User: What is the target, and where does the binder sit on it?

Advisor: The target is a TonB C-terminal domain-containing protein from the Klebsiella/Raoultella group. The binder, a nanobody, sits where a tyrosine-rich stretch, running from a helix through a loop into a strand, meets an acidic loop.

User: Here are the sequences, each numbered sequentially rather than by an antibody scheme.

Target: MKIPIILLAVALAGCSARPVNTIKFPDRAYQYGVYGTVHVQYDVSNDGRIENIVVNDDDEGFFTKQIVNDMKHWRLEKGHPKKAQKLIVAFERDRVRAKGGFLEN

Starting nanobody: DVQLVESGGGVVQPGGSLRLSCVASGYTFSNLIFGWYRQAPGKEREKVAHIISPDYIDYADSAKGRFTISRDESKNTVYLQMNSLRPEDTAAYYCRARVRRSVAKYWGQGTLVTVSS

Here is the predicted structure of the unmutated complex.
Amino acid sequence: MKIPIILLAVALAGCSARPVNTIKFPDRAYQYGVYGTVHVQYDVSNDGRIENIVVNDDDEGFFTKQIVNDMKHWRLEKGHPKKAQKLIVAFERDRVRAKGGFLEN
Amino acid sequence: DVQLVESGGGVVQPGGSLRLSCVASGYTFSNLIFGWYRQAPGKEREKVAHIISPDYIDYADSAKGRFTISRDESKNTVYLQMNSLRPEDTAAYYCRARVRRSVAKYWGQGTLVTVSS
């Protein structure tokens, strides 16, 4: 079974497609059928980068490293800094689902 | 319905050892993923170790080199061998099981470990 990667839209002014803004299902968690939902808080810098990532509700630590590593590669539109953005990430059978943050803009 | 029963807690001096046991029932043992957690008075519960398979074990930094988690399929039991115990290891220790391919999680009642001189 393939590791599911689902990019839920991060709405960005000025750009129509940003396929690199994804969160993957961690390989080992996927292999062993570990599911869960975590809450992520982050800031957006003036350069469009993600900073100050805090992952909550991952007391086992199955998801945090993957989320932090993936979000460090996110690129958003420059000039729109934001603080305390929230993202809910659900690791489900056959998909990763995300909601939050960008809907408030 | 998964039941987890811990045992093996007690009072020991610093430098001592204890072996905690967690007996699981009510589900196919091989489909459960186990961890040990602890909660010291006034602190949040924290992971000590988890074991997904014999090839996939993870320890908190505070446990590395001193604690060993293992599982025995024939006895439906998960162990935590704790060596070189320190006063800061004093806590209630909880076994936790997660059901593979599900969000379901179950906790044991806990067993108390006190390390004091």

How do they fit together?

Advisor: The nanobody's CDR2 faces the target's helical R28 and Y32, along with F62. CDR3 follows the target's G33, V34 and Y35 and reaches E60, while the framework touches the target's D59 and E60. Structures and binding changes here are computed rather than measured, with each outcome reflecting how a structure prediction model rates the variant's interface.

User: What does R96E+V103R do to the nanobody?

Advisor: It is predicted to diminish binding sharply, and the model cannot place the candidate reliably. In the starting design, R96 forms a salt bridge with the target's E60, and V103 rests against the target's Y35. Putting a glutamate opposite an acidic loop plausibly turns attraction into repulsion, though either mutation could contribute. The starting design remains the current lead.

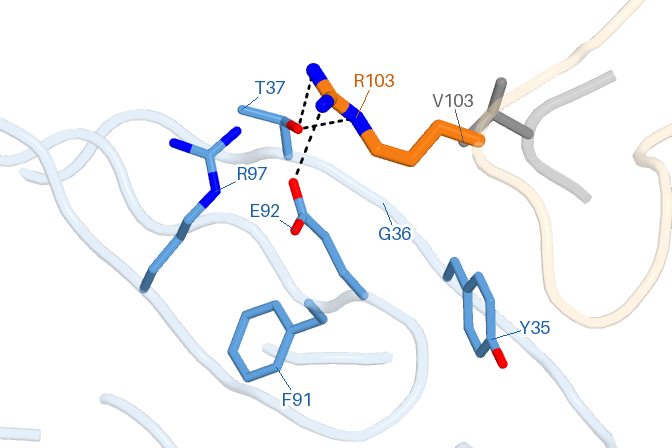
V103R near the target's Y35, G36 and T37, with the old side chain gray, the new one orange and target residues blue. Here and below, any dashes link polar atoms that lie close in one sampled model; only those that persist from model to model count as bonds in the text.

User: How about I52Y+R101V?

Advisor: This candidate is predicted to bind far more weakly, again without a dependable pose, and is dropped. In the current lead, I52 nestles against the target's Y32 and F62, while R101 lies along the target's Y35 and makes a backbone-to-backbone hydrogen bond with G33. Tyrosine may crowd the first spot, and valine may be too short for the second.

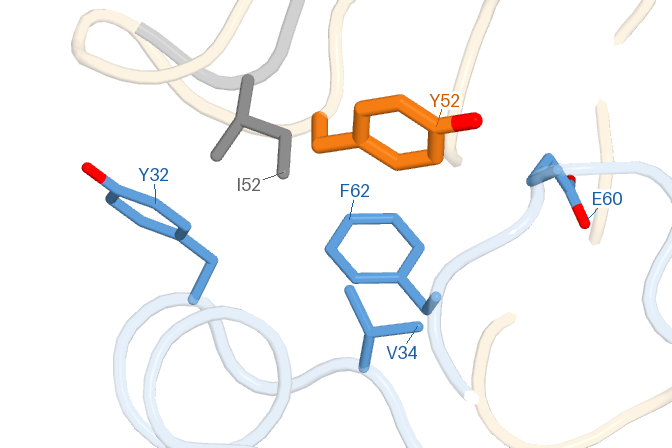
I52Y with the target's Y32, V34, E60 and F62.

User: And R101F on its own?

Advisor: R101F is predicted to boost binding, and the candidate becomes the current lead. The phenylalanine keeps the backbone bond to the target's G33 and the contact with Y35, and also settles against G33. Glycine has no side chain to shield its backbone, so a flat ring probably covers this surface better than a flexible arginine.

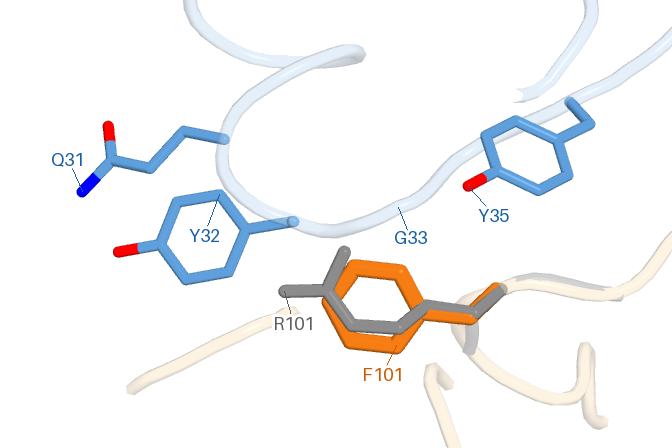
R101F with the target's Y32, G33 and Y35.

User: What happens with H50E+R98I?

Advisor: Predicted binding falls steeply, so the current lead stays. R98 touches the target's V34, hydrogen-bonds to the Y35 backbone and forms a salt bridge with E60; isoleucine keeps only a nonpolar contact with E60. In CDR2, H50 leans on the target's F62, whereas glutamate just grazes F62 and the like-charged E60. The binder's R96 also loses the salt bridge it makes with the target's D59 in the current lead, and R100 stops leaning on the target's Y32. Both mutations seem ill suited to an acidic patch.

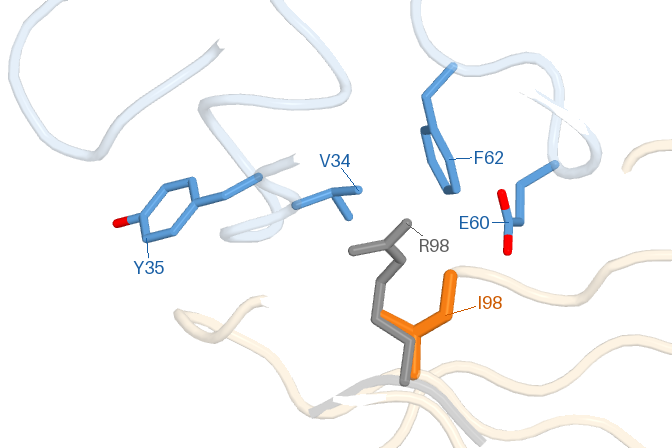
R98I with the target's V34, Y35, E60 and F62.

User: What about R96G+F101T?

Advisor: The pair is predicted to diminish binding greatly and is set aside. No reliable pose emerges, so the new contacts are unknown. Glycine cannot replace R96's salt bridge to the target's D59, and threonine lacks the ring that covers the target's G33 and Y35. Either loss could matter.

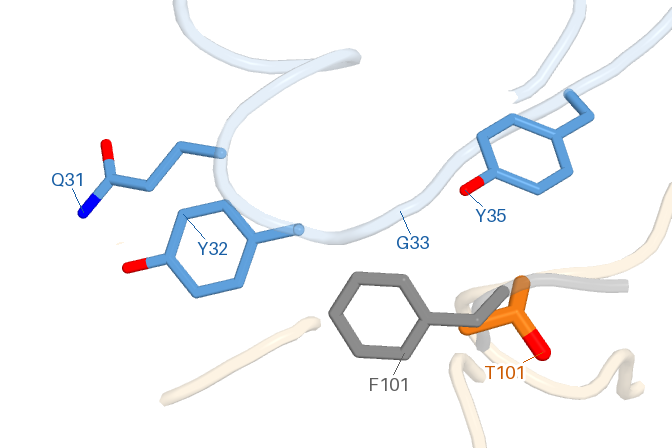
F101T laid onto the earlier design's pose, with the target's Y32, G33 and Y35.

User: How does D55S+Y56G fare?

Advisor: Predicted binding is essentially unchanged, and the current lead is kept. Y56 lies against the target's R28 and Y32, which D55 only brushes. Neither replacement holds a lasting contact, suggesting that the tyrosine ring contributes little despite being at the interface.

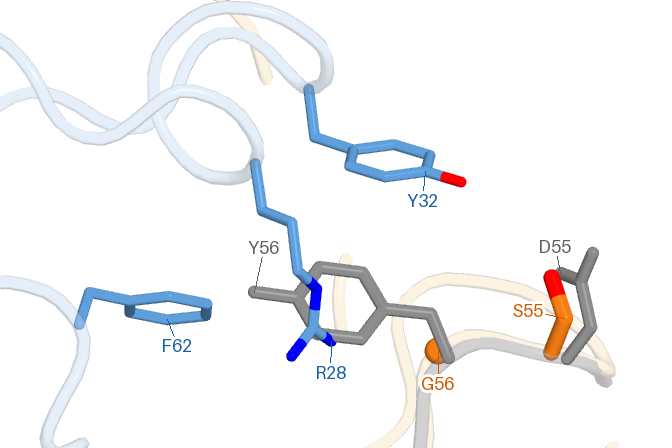
D55S+Y56G with the target's R28, Y32 and F62.

User: What do the predictions say about F101S+V103F?

Advisor: This candidate is predicted to bind more weakly and is not kept. Serine preserves the backbone bond to the target's G33 but gives up the ring's cover of G33 and Y35. F103 extends beyond the target's Y35 to G36 and E92. Elsewhere, the binder's H50 touches the target's E60, and D55 gains hydrogen bonds to the target's R28 and Y32. Losing the ring at 101 may outweigh these additions.

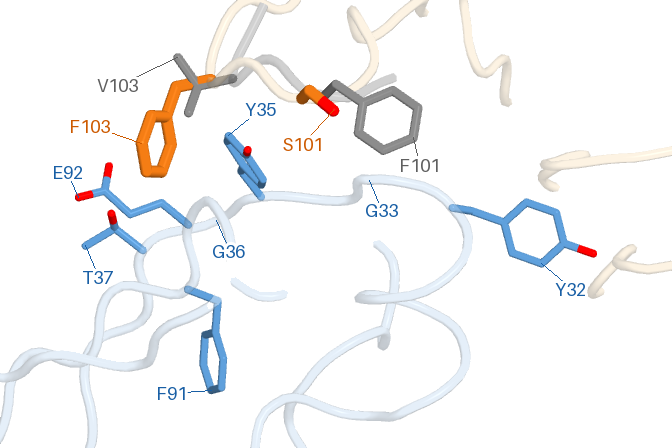
F101S+V103F with the target's G33, Y35, G36 and E92.

User: What does R98Y do?

Advisor: It is predicted to diminish binding, so arginine stays. Tyrosine lies against the target's E60 and F62, abandoning the V34 contact, the Y35 backbone bond and the E60 salt bridge. The binder's R96 also loses its hold on the target's D59 and E60, and V103 leaves the target's Y35. The larger ring appears to unsettle its CDR3 neighbours.

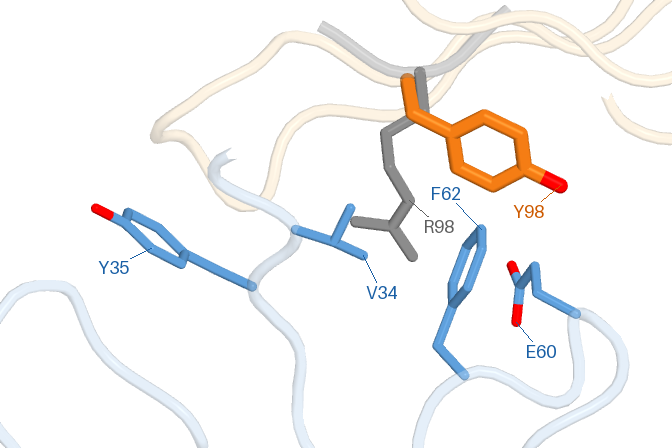
R98Y with the target's V34, Y35, E60 and F62.

User: And Y56R?

Advisor: The prediction shows no real change in binding, and the current lead stands. Arginine retains tyrosine's contact with the target's Y32 but brings a positive charge close to the target's R28. That would ordinarily be unfavorable, so the position seems forgiving.

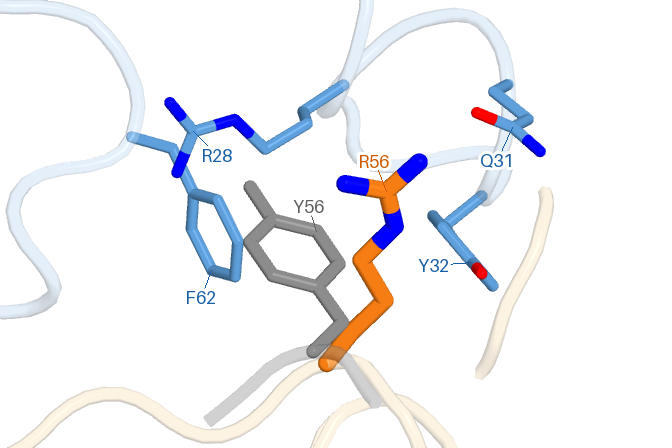
Y56R with the target's R28 and Y32.

User: How about V103Y?

Advisor: It is predicted to bind about as tightly as the current lead and is not carried forward. Tyrosine touches the target's Y35 as valine does, while the binder's F101 loses its own contact there. The extra bulk may simply trade one contact for another.

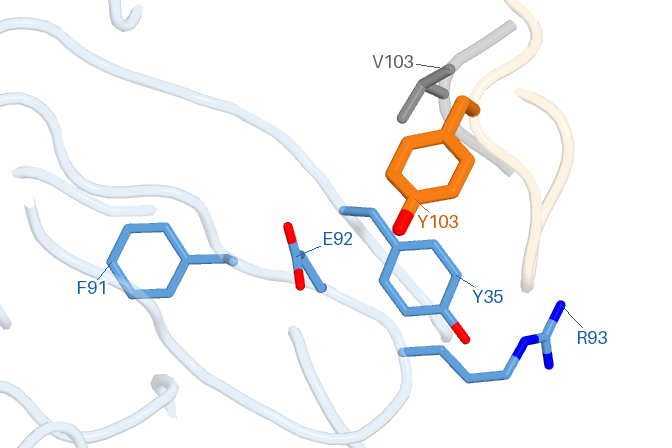
V103Y with the target's Y35, F91 and E92.

User: What happens with S53N+Y56Q?

Advisor: Together they are predicted to boost binding, and both enter the current lead. Q56 keeps the contact with the target's Y32 and hydrogen-bonds to R28, which tyrosine only rests against. The binder's H50 gains a hydrogen bond to R28 too. N53, like serine, merely skims the target's Y32. An amide is a natural partner for arginine, which makes Q56 a plausible source of the gain, but neither mutation is tested alone.

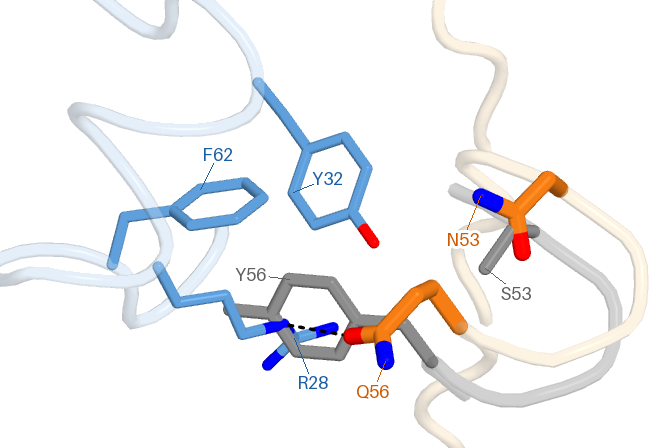
S53N+Y56Q with the target's R28, Y32 and F62.

User: What about I52M+R100Q?

Advisor: Weaker binding is predicted, and neither mutation is kept. Methionine touches the target's Y32 and F62 just as isoleucine does. In CDR3, Q100 retains arginine's hydrogen bond to the target's Y32 backbone but no longer leans on that residue, while the binder's N53 gains a hydrogen bond to it. These modest shifts do not clearly explain the decline.

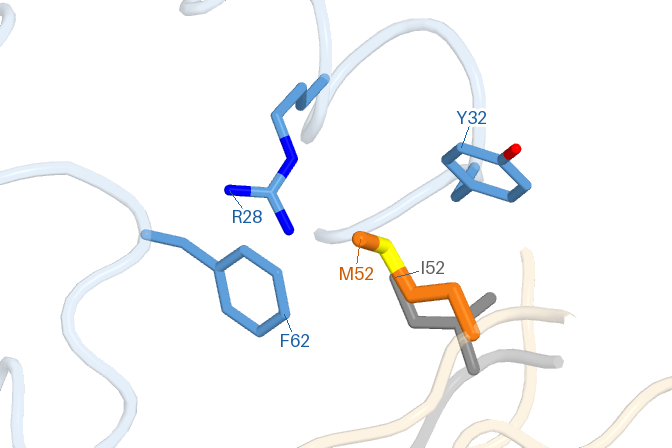
I52M with the target's R28, Y32 and F62.

User: How does R98W fare?

Advisor: It is predicted to bind much more weakly and is discarded. Like tyrosine, tryptophan lies against the target's E60 and F62 and forfeits arginine's links to V34, the Y35 backbone and the E60 charge. The binder also loses its K47 bond to the target's E60 backbone, its H50 bond to R28 and its I52 contact with F62. New contacts from the binder's I33 and R100, to the target's Y32 and Q31 respectively, apparently cannot compensate.

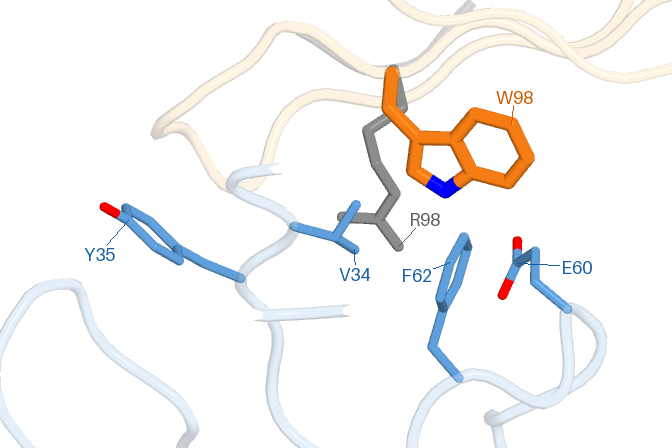
R98W with the target's V34, Y35, E60 and F62.

User: And R98H+V103Q?

Advisor: This candidate is predicted to bind more tightly and takes over as the current lead. Histidine preserves the contact with the target's V34 and the bond to the Y35 backbone, and meets E60 with a hydrogen bond in place of the salt bridge. V103 only grazes the target's Y35 by this stage, whereas glutamine lies along Y35 and G36 and hydrogen-bonds to both the backbone and side chain of T37.

Elsewhere, the binder's H50 switches its hydrogen bond from the target's R28 to E60, D58 forms a salt bridge with R28, and R100 stops leaning on the target's Y32. Histidine seems compact and polar enough to do arginine's job while glutamine extends the interface, though their contributions cannot be separated.

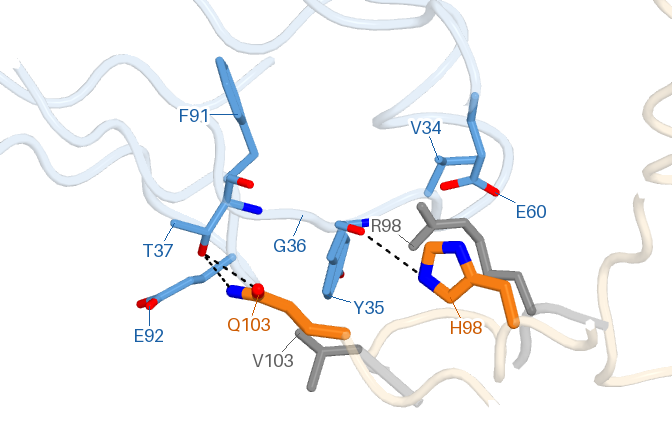
R98H+V103Q with the target's V34, Y35, G36, T37 and E60.

User: What does V99I+S102T do?

Advisor: It leaves predicted binding about level, so the current lead is unchanged. Neither residue at 99 engages the target consistently, and threonine at 102 brushes the target's G33 and Y35 as lightly as serine. The binder's H98 picks up a contact with the target's Y35, to no evident benefit.

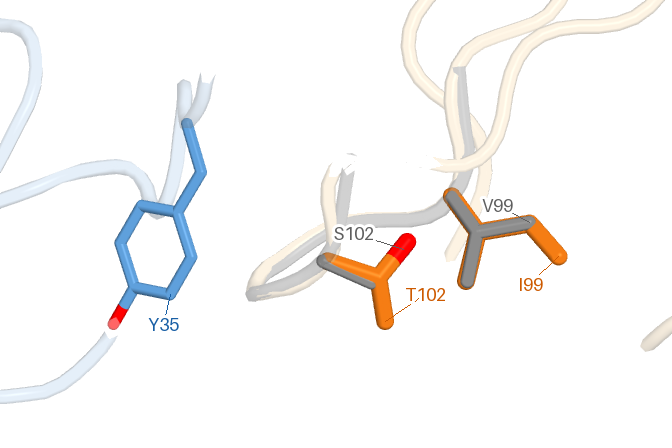
V99I+S102T with the target's Y35.

User: How about F101Y+Q103V?

Advisor: The pair is predicted to diminish binding and is not adopted. Tyrosine keeps the interactions with the target's G33 and Y35 but lacks the Y32 contact that F101 now makes. Valine touches only the target's Y35, surrendering G36 and the hydrogen bonds to T37. The binder's K105 gains a salt bridge with the target's E60, which apparently does not offset these losses.

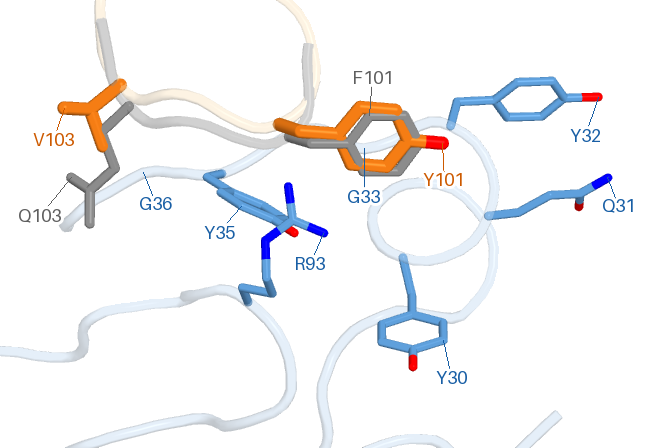
F101Y+Q103V with the target's Y32, G33, Y35 and G36.

User: Which design comes out best overall?

Advisor: The one carrying S53N+Y56Q+R98H+R101F+V103Q. It has a confidently modelled interface and is predicted to bind far more tightly than the starting nanobody.

Its sequence is: DVQLVESGGGVVQPGGSLRLSCVASGYTFSNLIFGWYRQAPGKEREKVAHIINPDQIDYADSAKGRFTISRDESKNTVYLQMNSLRPEDTAAYYCRAHVRFSQAKYWGQGTLVTVSS

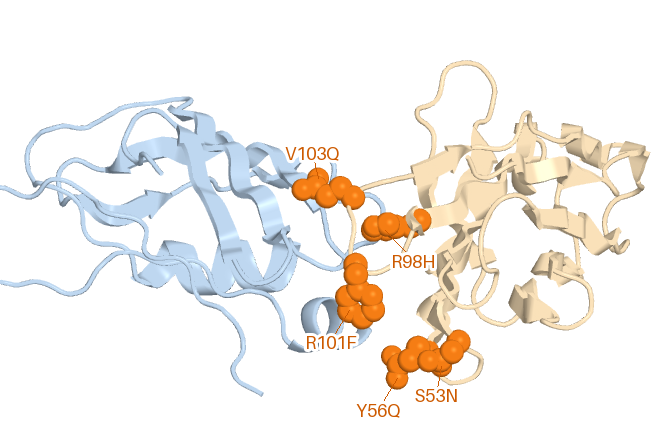
The whole final complex, with the target pale blue, the binder pale orange and side chains that differ from the start as orange spheres.

User: So what does this target want from a binder?

Advisor: Along the target's Y32 to T37, the predictions favor a flat ring and well-placed hydrogen bonds. The binder's F101 covers G33 and Y35 and is the only gain traced to a single mutation. Beside it, R100 bonds to the target's Y32 backbone, and Q103 reaches T37 with its amide, whereas tyrosine at 103 brings no advantage.

At the target's acidic D59 and E60, they favor positive charge and hydrogen-bond donors, supplied by the binder's K47, H50, R96 and H98. Position 98 does best with histidine or arginine, which link the target's Y35 backbone to E60. In CDR2, the favored arrangement has nonpolar I52 against the target's Y32 and F62, with Q56 and D58 as partners for R28, although position 56 is tolerant.

The clearest thing to avoid is tyrosine or tryptophan at 98. Candidates that remove R96, put glutamate at 50 or shrink residue 101 are also predicted to bind more weakly, though each of those changes comes paired with another mutation.